Q: What surface of the target does the binder cover?

A: The target is a bacterial acylphosphatase, and the binder, a nanobody, lies across a helix and the strand beside it. The surface mixes acidic side chains with exposed aromatic rings. All structures and binding effects described here are computational estimates that experiments would have to confirm.

Q: These are the starting sequences, each numbered sequentially, without an antibody numbering scheme.

Target: MRRSGKGCCFIVKNSTTDALRVIVSGRVQGVAFRYATQEQAARLGLGGWVRNLPDGRVEAFFTGPKQALEEILAWCWSGPRLASVTKVEHEWRTAESAPGGFRITG

Binder: QVQLQESGGGLVQAGGSLRLSCAGSGRISSIFFMAWFRQAPGKEREFVSSILLSSGSAVYRDSVKGRFTIARDNAANAVYLQMNSLKPEDTAVYYCAAFDSRENEFYWGQGTQVTVSS

How do they meet?

A: The binder's F32, L52 and S57 face the target's E70 and E71, while its F33, F47, F99 and F106 gather around the target's W77. Each mutant is compared with the reference, the best design so far. Edited positions always belong to the binder, and the residues they touch to the target.

Q: The first mutant is S101->D, in CDR3, where the serine only grazes H90. What happens?

A: The edit is predicted to weaken binding. The mutant has no reliable placement on the target, so there are no new contacts to explain why. The starting design remains the reference.

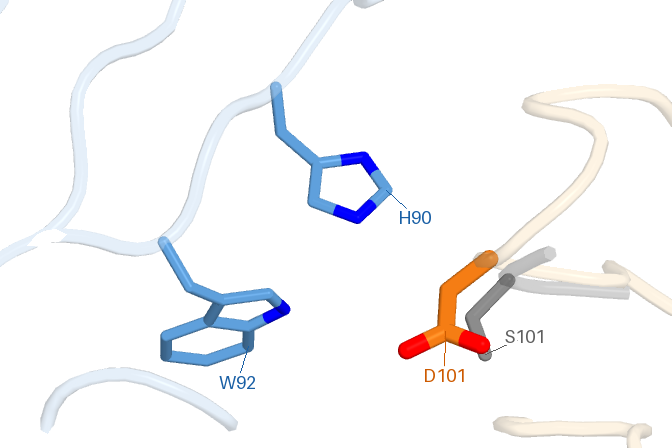
S101->D is shown near the target's H90 and W92, with the old side chain gray, the new one orange and target residues blue. Here and below, any dashes link polar atoms that lie close in one sampled model; the description keeps to bonds found in a majority of the models.

Q: What about F33->Y + S57->N? F33 in CDR1 rests on A74 and W77, and S57 in CDR2 lies against E71 and hydrogen bonds to it.

A: Predicted affinity is lower, and the binding geometry becomes uncertain. An added hydroxyl may suit the nonpolar patch poorly, or asparagine may crowd E71, but the two effects cannot be separated.

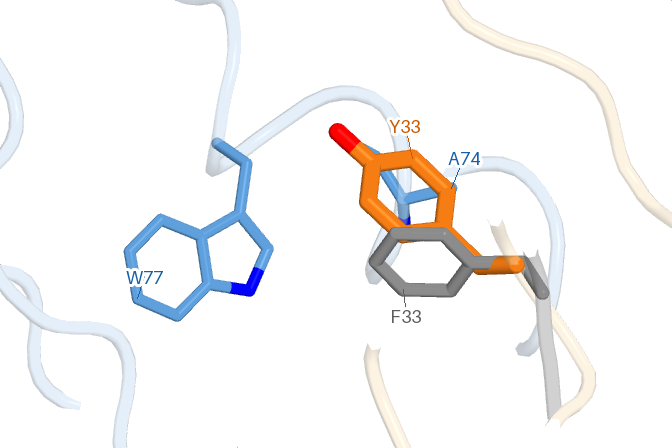
F33->Y is shown with the target's A74 and W77.

Q: Next is L52->T + N104->Y. L52 in CDR2 leans on E70 and E71, while N104 in CDR3 just brushes V88, E89 and H90.

A: This pair is predicted to be damaging, with no dependable model of the complex. Threonine offers less nonpolar surface than leucine, and tyrosine needs much more room than asparagine. Either could be responsible.

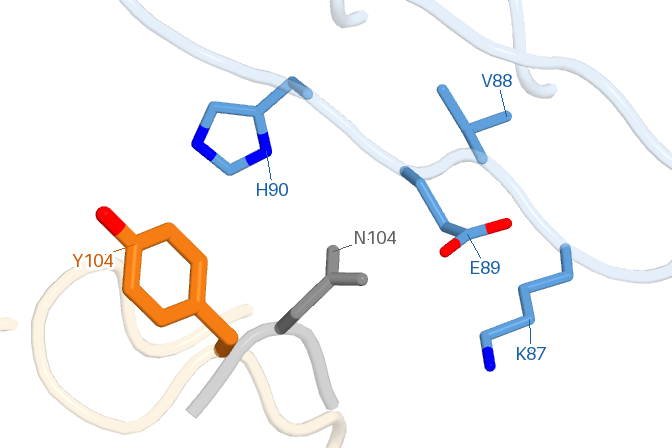
N104->Y is overlaid on the reference pose, beside the target's K87, V88, E89 and H90.

Q: And F33->Q alone, replacing the ring that sits on A74 and W77?

A: It is expected to reduce affinity, and the mutant finds no convincing position. Because this is a single edit, it implicates position 33 directly. A flexible amide is probably a poor substitute for a flat, nonpolar ring against alanine and tryptophan.

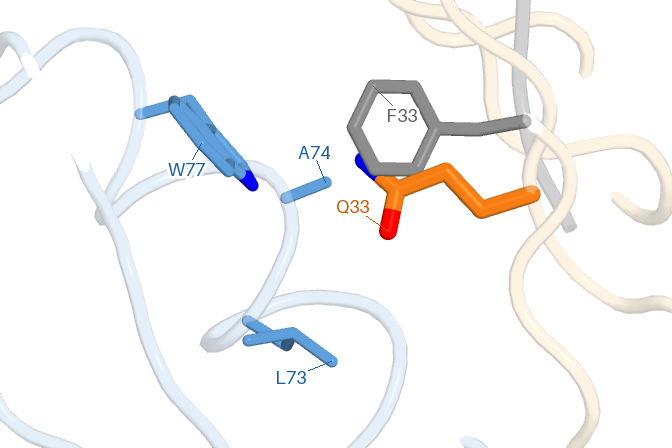
F33->Q is shown among the target's L73, A74 and W77.

Q: How does F32->V + F33->L + N104->T fare? F32 in CDR1 contacts E70 and L73, F33 covers A74 and W77, and N104 skims the strand.

A: Together they are predicted to weaken binding, leaving the placement unresolved. Shrinking two neighboring rings may leave gaps against the helix, although the edit at 104 could also contribute. The reference is still the starting design.

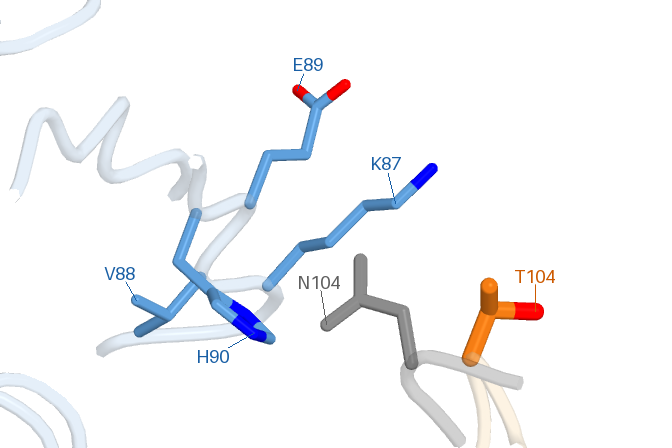
N104->T is superimposed on the reference pose, next to the target's K87, V88, E89 and H90.

Q: Take F32->L + S55->T. F32 lies on E70 and L73, and S55 in CDR2 hardly reaches Q67.

A: Predicted affinity is much higher, and this mutant becomes the reference. L32 keeps both of the phenylalanine's contacts, while T55 now rests against Q67. Leucine may fit the space more comfortably, and threonine's extra methyl may close a gap, but neither edit can claim the gain alone.

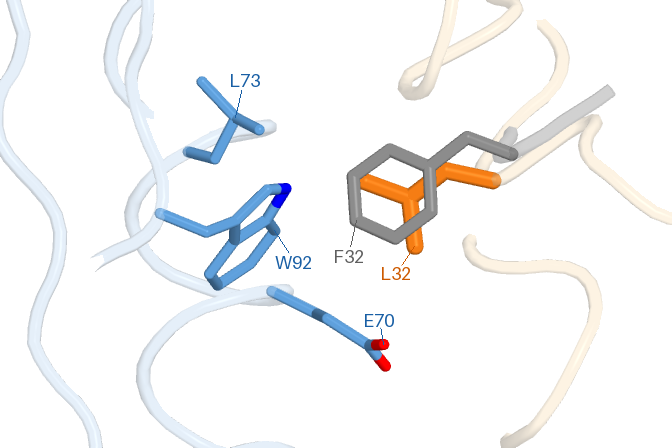
F32->L is shown with the target's E70, L73 and W92.

Q: On that reference, what does F33->Y + S54->L do? F33 still meets A74 and W77, and S54 in CDR2 makes glancing contact with E70.

A: The combination is predicted to be severely damaging, and no trustworthy arrangement emerges. Tyrosine at 33 has now appeared in two unfavorable mutants, though never alone. Leucine at 54 may also be too bulky and nonpolar beside a carboxylate.

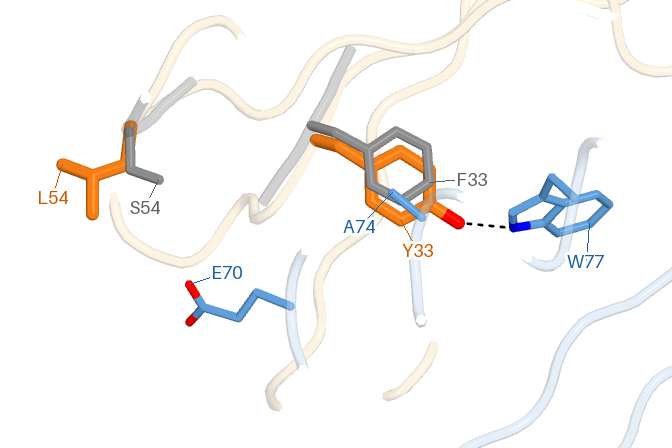
F33->Y + S54->L is shown with the target's E70, A74 and W77.

Q: Consider F33->V + N104->T. F33 sits on A74 and W77, and in this reference N104 presses against H90 and hydrogen bonds to it.

A: These edits are expected to reduce affinity sharply. How the mutant would sit is unclear. Both side chains become shorter and branch close to the backbone, so they may no longer reach their partners.

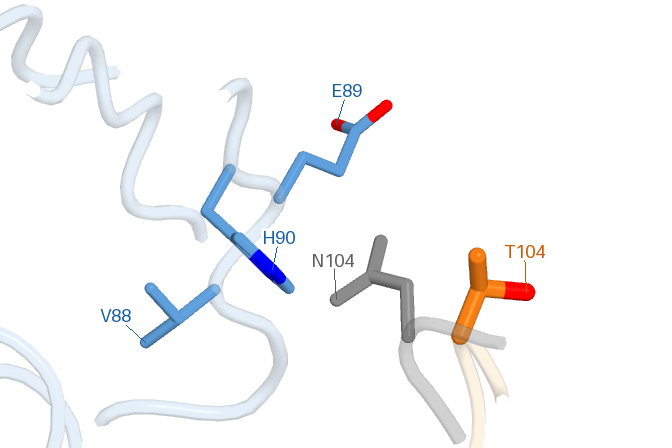
N104->T is laid over the reference pose, by the target's V88, E89 and H90.

Q: What about F99->Y + S101->D, both in CDR3? F99 lies against H90, and S101 hydrogen bonds to H90 through its own backbone.

A: The pair is predicted to strengthen binding and is carried forward. Y99 contacts W77 and H90, and hydrogen bonds to H90 and the backbone of V88. D101 keeps the backbone bond, adds hydrogen bonds to H90 and W92, and rests on W92. The binder's N104 also gains contact with E89 and a bond to the backbone of H90, while its S57 settles against E71.

Hydroxyl and carboxylate groups are natural partners for the ring nitrogens of histidine and tryptophan, which plausibly explains the gain. Yet S101->D alone was unfavorable in the starting design, so any benefit from it may depend on Y99 or on the edits already adopted.

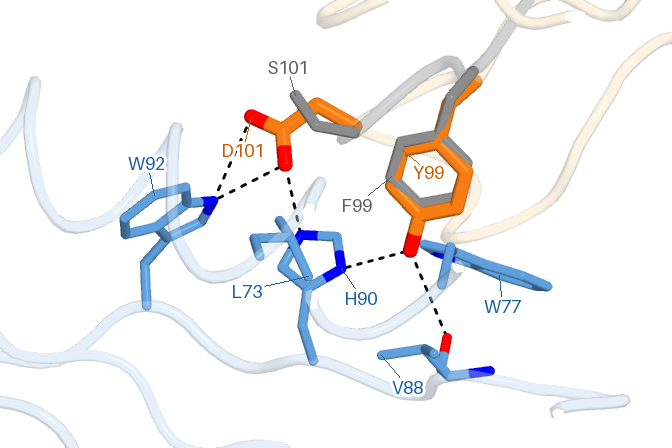
F99->Y + S101->D is shown with the target's L73, W77, V88, H90 and W92.

Q: L52 lies across E70 and E71. What follows from L52->V?

A: It is predicted to be tolerated, with affinity essentially unchanged. Valine touches both glutamates, and the binder's T55 picks up a hydrogen bond to E71. A smaller nonpolar side chain seems sufficient to cover their carbon stems. With no clear gain, the reference keeps leucine.

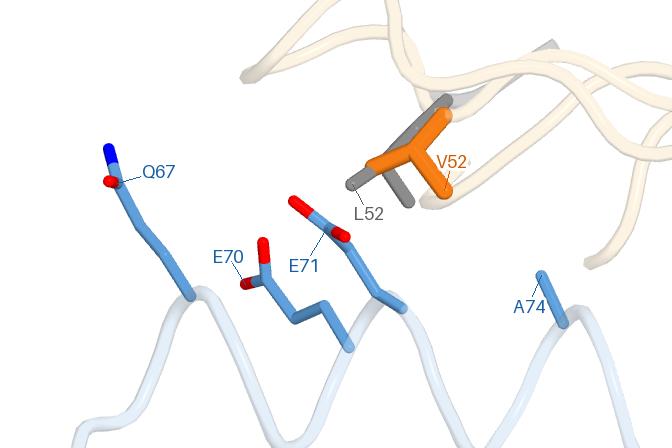
L52->V is shown with the target's Q67, E70, E71 and A74.

Q: Now L32->Y + F106->I. L32 touches E70, and F106 in CDR3 rests on W77.

A: Predicted affinity is far lower, with no credible bound position. Isoleucine gives up an aromatic face against the tryptophan, and tyrosine returns bulk to position 32. The loss could come from either or both.

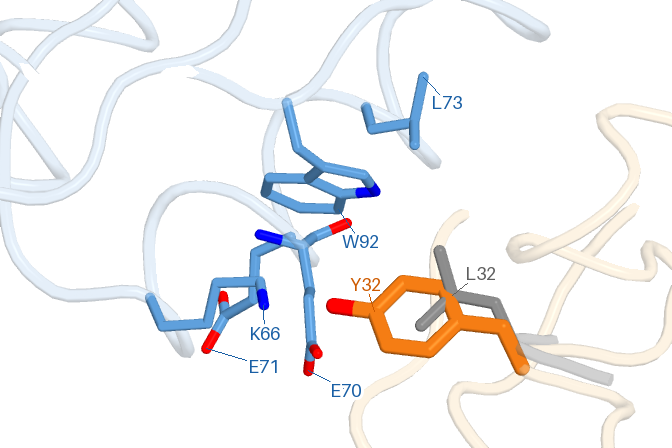
L32->Y is overlaid on the reference pose, near the target's K66, E70, E71, L73 and W92.

Q: What about E105->D, in CDR3, where the glutamate only brushes K87?

A: This edit is predicted to be advantageous, and it joins the reference. The contacts do not explain it. D105 has no consistent partner in this model, and the binder's L32 and N104 lose contact with E70 and E89, respectively.

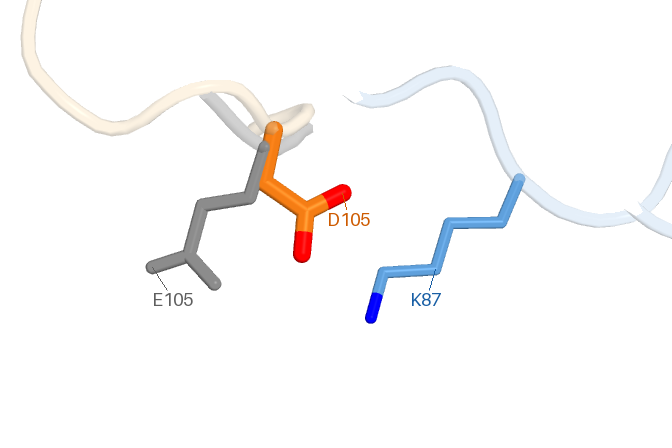
E105->D is shown beside the target's K87.

Q: Next comes S57->A + A58->T + R102->P. S57 touches E71 and hydrogen bonds to it, while A58 in CDR2 and R102 in CDR3 have no lasting contact with the target.

A: The trio is expected to enhance affinity, so all three edits are kept. A57 stays against E71 without the hydrogen bond, and neither T58 nor P102 engages the target steadily. That bond is evidently dispensable in this combination. Proline might stiffen CDR3 in a useful shape, but the contacts do not reveal the source of the gain.

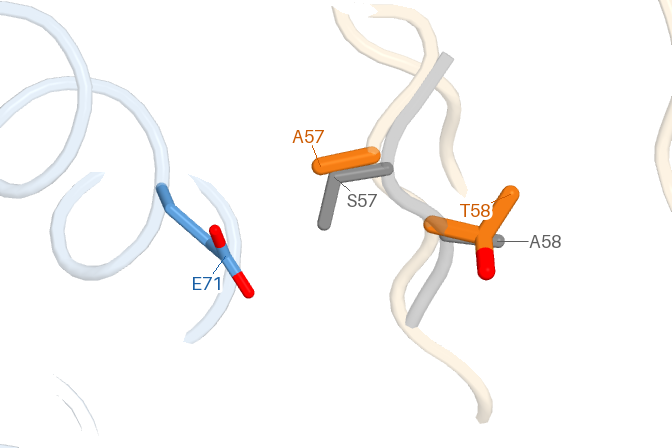
S57->A + A58->T is shown with the target's E71.

Q: How about F33->P + D101->N? F33 now rests on A74, and D101 hydrogen bonds to H90 and W92 while lying against the latter.

A: They are predicted to weaken binding greatly, and the complex has no well-defined geometry. Proline removes the aromatic ring and may distort CDR1, while asparagine removes the charge and swaps an acceptor for a donor. Their shares of the loss are unknown.

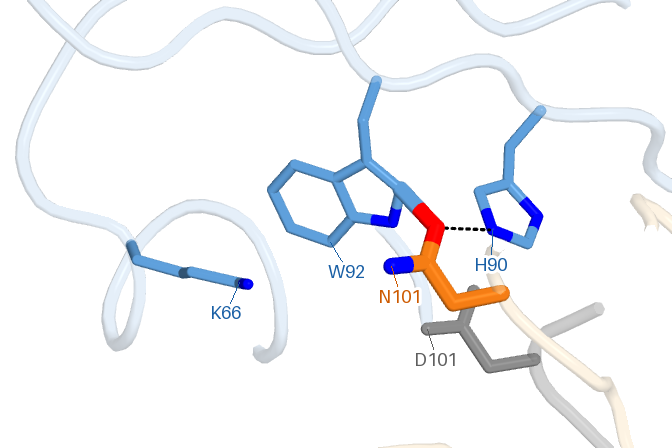
D101->N is shown with the target's K66, H90 and W92.

Q: V59 in CDR2 sits against A74 and W75. What does V59->Y do?

A: It is predicted to be strongly damaging. Tyrosine keeps both contacts and even adds a hydrogen bond to the backbone of E71. However, the binder's framework residue R61 loses its hydrogen bonds to the backbone of R81 and A83, while its D62 comes against R81. The larger ring probably shifts this edge of the binder, costing more than the new bond returns.

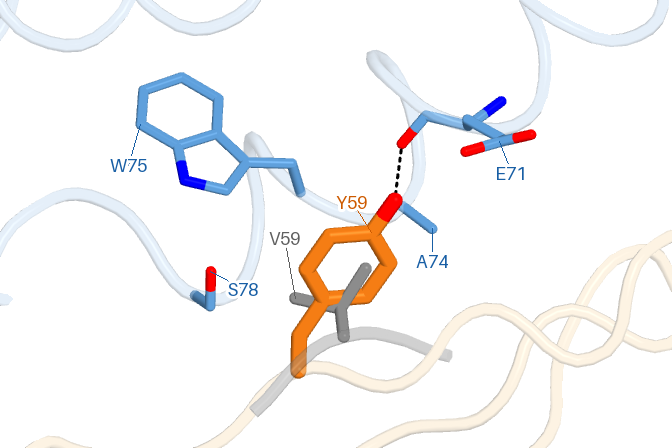
V59->Y is shown with the target's E71, A74, W75 and S78.

Q: And D101->L + D105->E + F106->Y? D101 bonds to H90 and W92, D105 forms a salt bridge with K87 in the present reference, and F106 lies on W77.

A: A large drop in affinity is predicted. L101 still touches W92 but makes none of the aspartate's hydrogen bonds, and E105 loses the salt bridge. Y106 stays on W77 and adds a hydrogen bond to it. Elsewhere, the binder's L32 gains contact with E70 and D62 with R81, but S54 loses its bond to E70, A57 leaves E71, and R61 releases the backbone of R81. The lost polar contacts are a likely cause, though no single edit can be blamed.

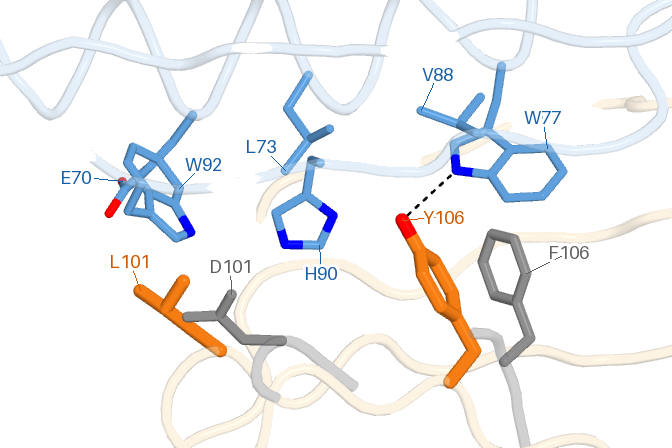
D101->L + F106->Y is shown with the target's E70, L73, W77, V88, H90 and W92.

Q: Which design is best overall?

A: It is the one carrying F32->L + S55->T + S57->A + A58->T + F99->Y + S101->D + R102->P + E105->D. Its predicted affinity is far higher than the starting design's, and its interface is modelled with confidence.

Final binder: QVQLQESGGGLVQAGGSLRLSCAGSGRISSILFMAWFRQAPGKEREFVSSILLSTGATVYRDSVKGRFTIARDNAANAVYLQMNSLKPEDTAVYYCAAYDDPENDFYWGQGTQVTVSS

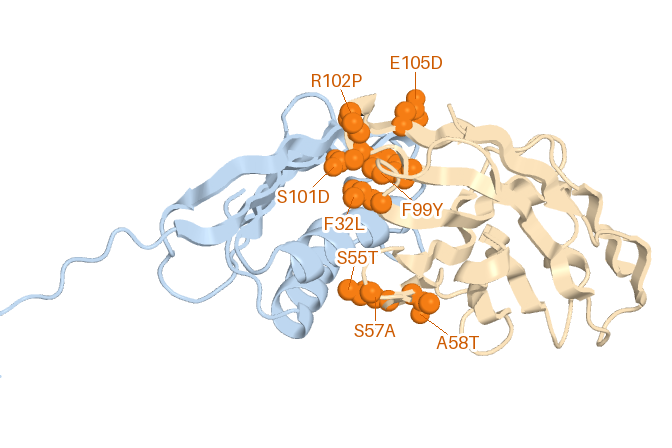
The whole final complex is shown with the target pale blue, the binder pale orange and side chains that differ from the start as orange spheres.

Q: What does this target want from a binder?

A: The predictions favor aromatic rings around the target's W77, supplied by the binder's F37, F47, Y99 and F106, with F33 on nearby A74. Along the strand they favor polar partners: Y99, D101 and N104 for the target's H90, D101 for W92, and D105 for K87. Against the helix, modest side chains fit best, with leucine or valine at 52, threonine at 55, alanine at 57 and valine at 59. The binder's S54 bonds to E70, and its E44 and R61 hold the target's loop from R81 to S84.

The predictions argue against a large ring at 59 and against replacing F33, since every mutant altered there fares worse. They also discourage removing the charge at 101 once its network has formed, or the ring at 106, though that evidence comes from combined edits. An added hydrogen bond is not favored when it comes at the cost of established contacts.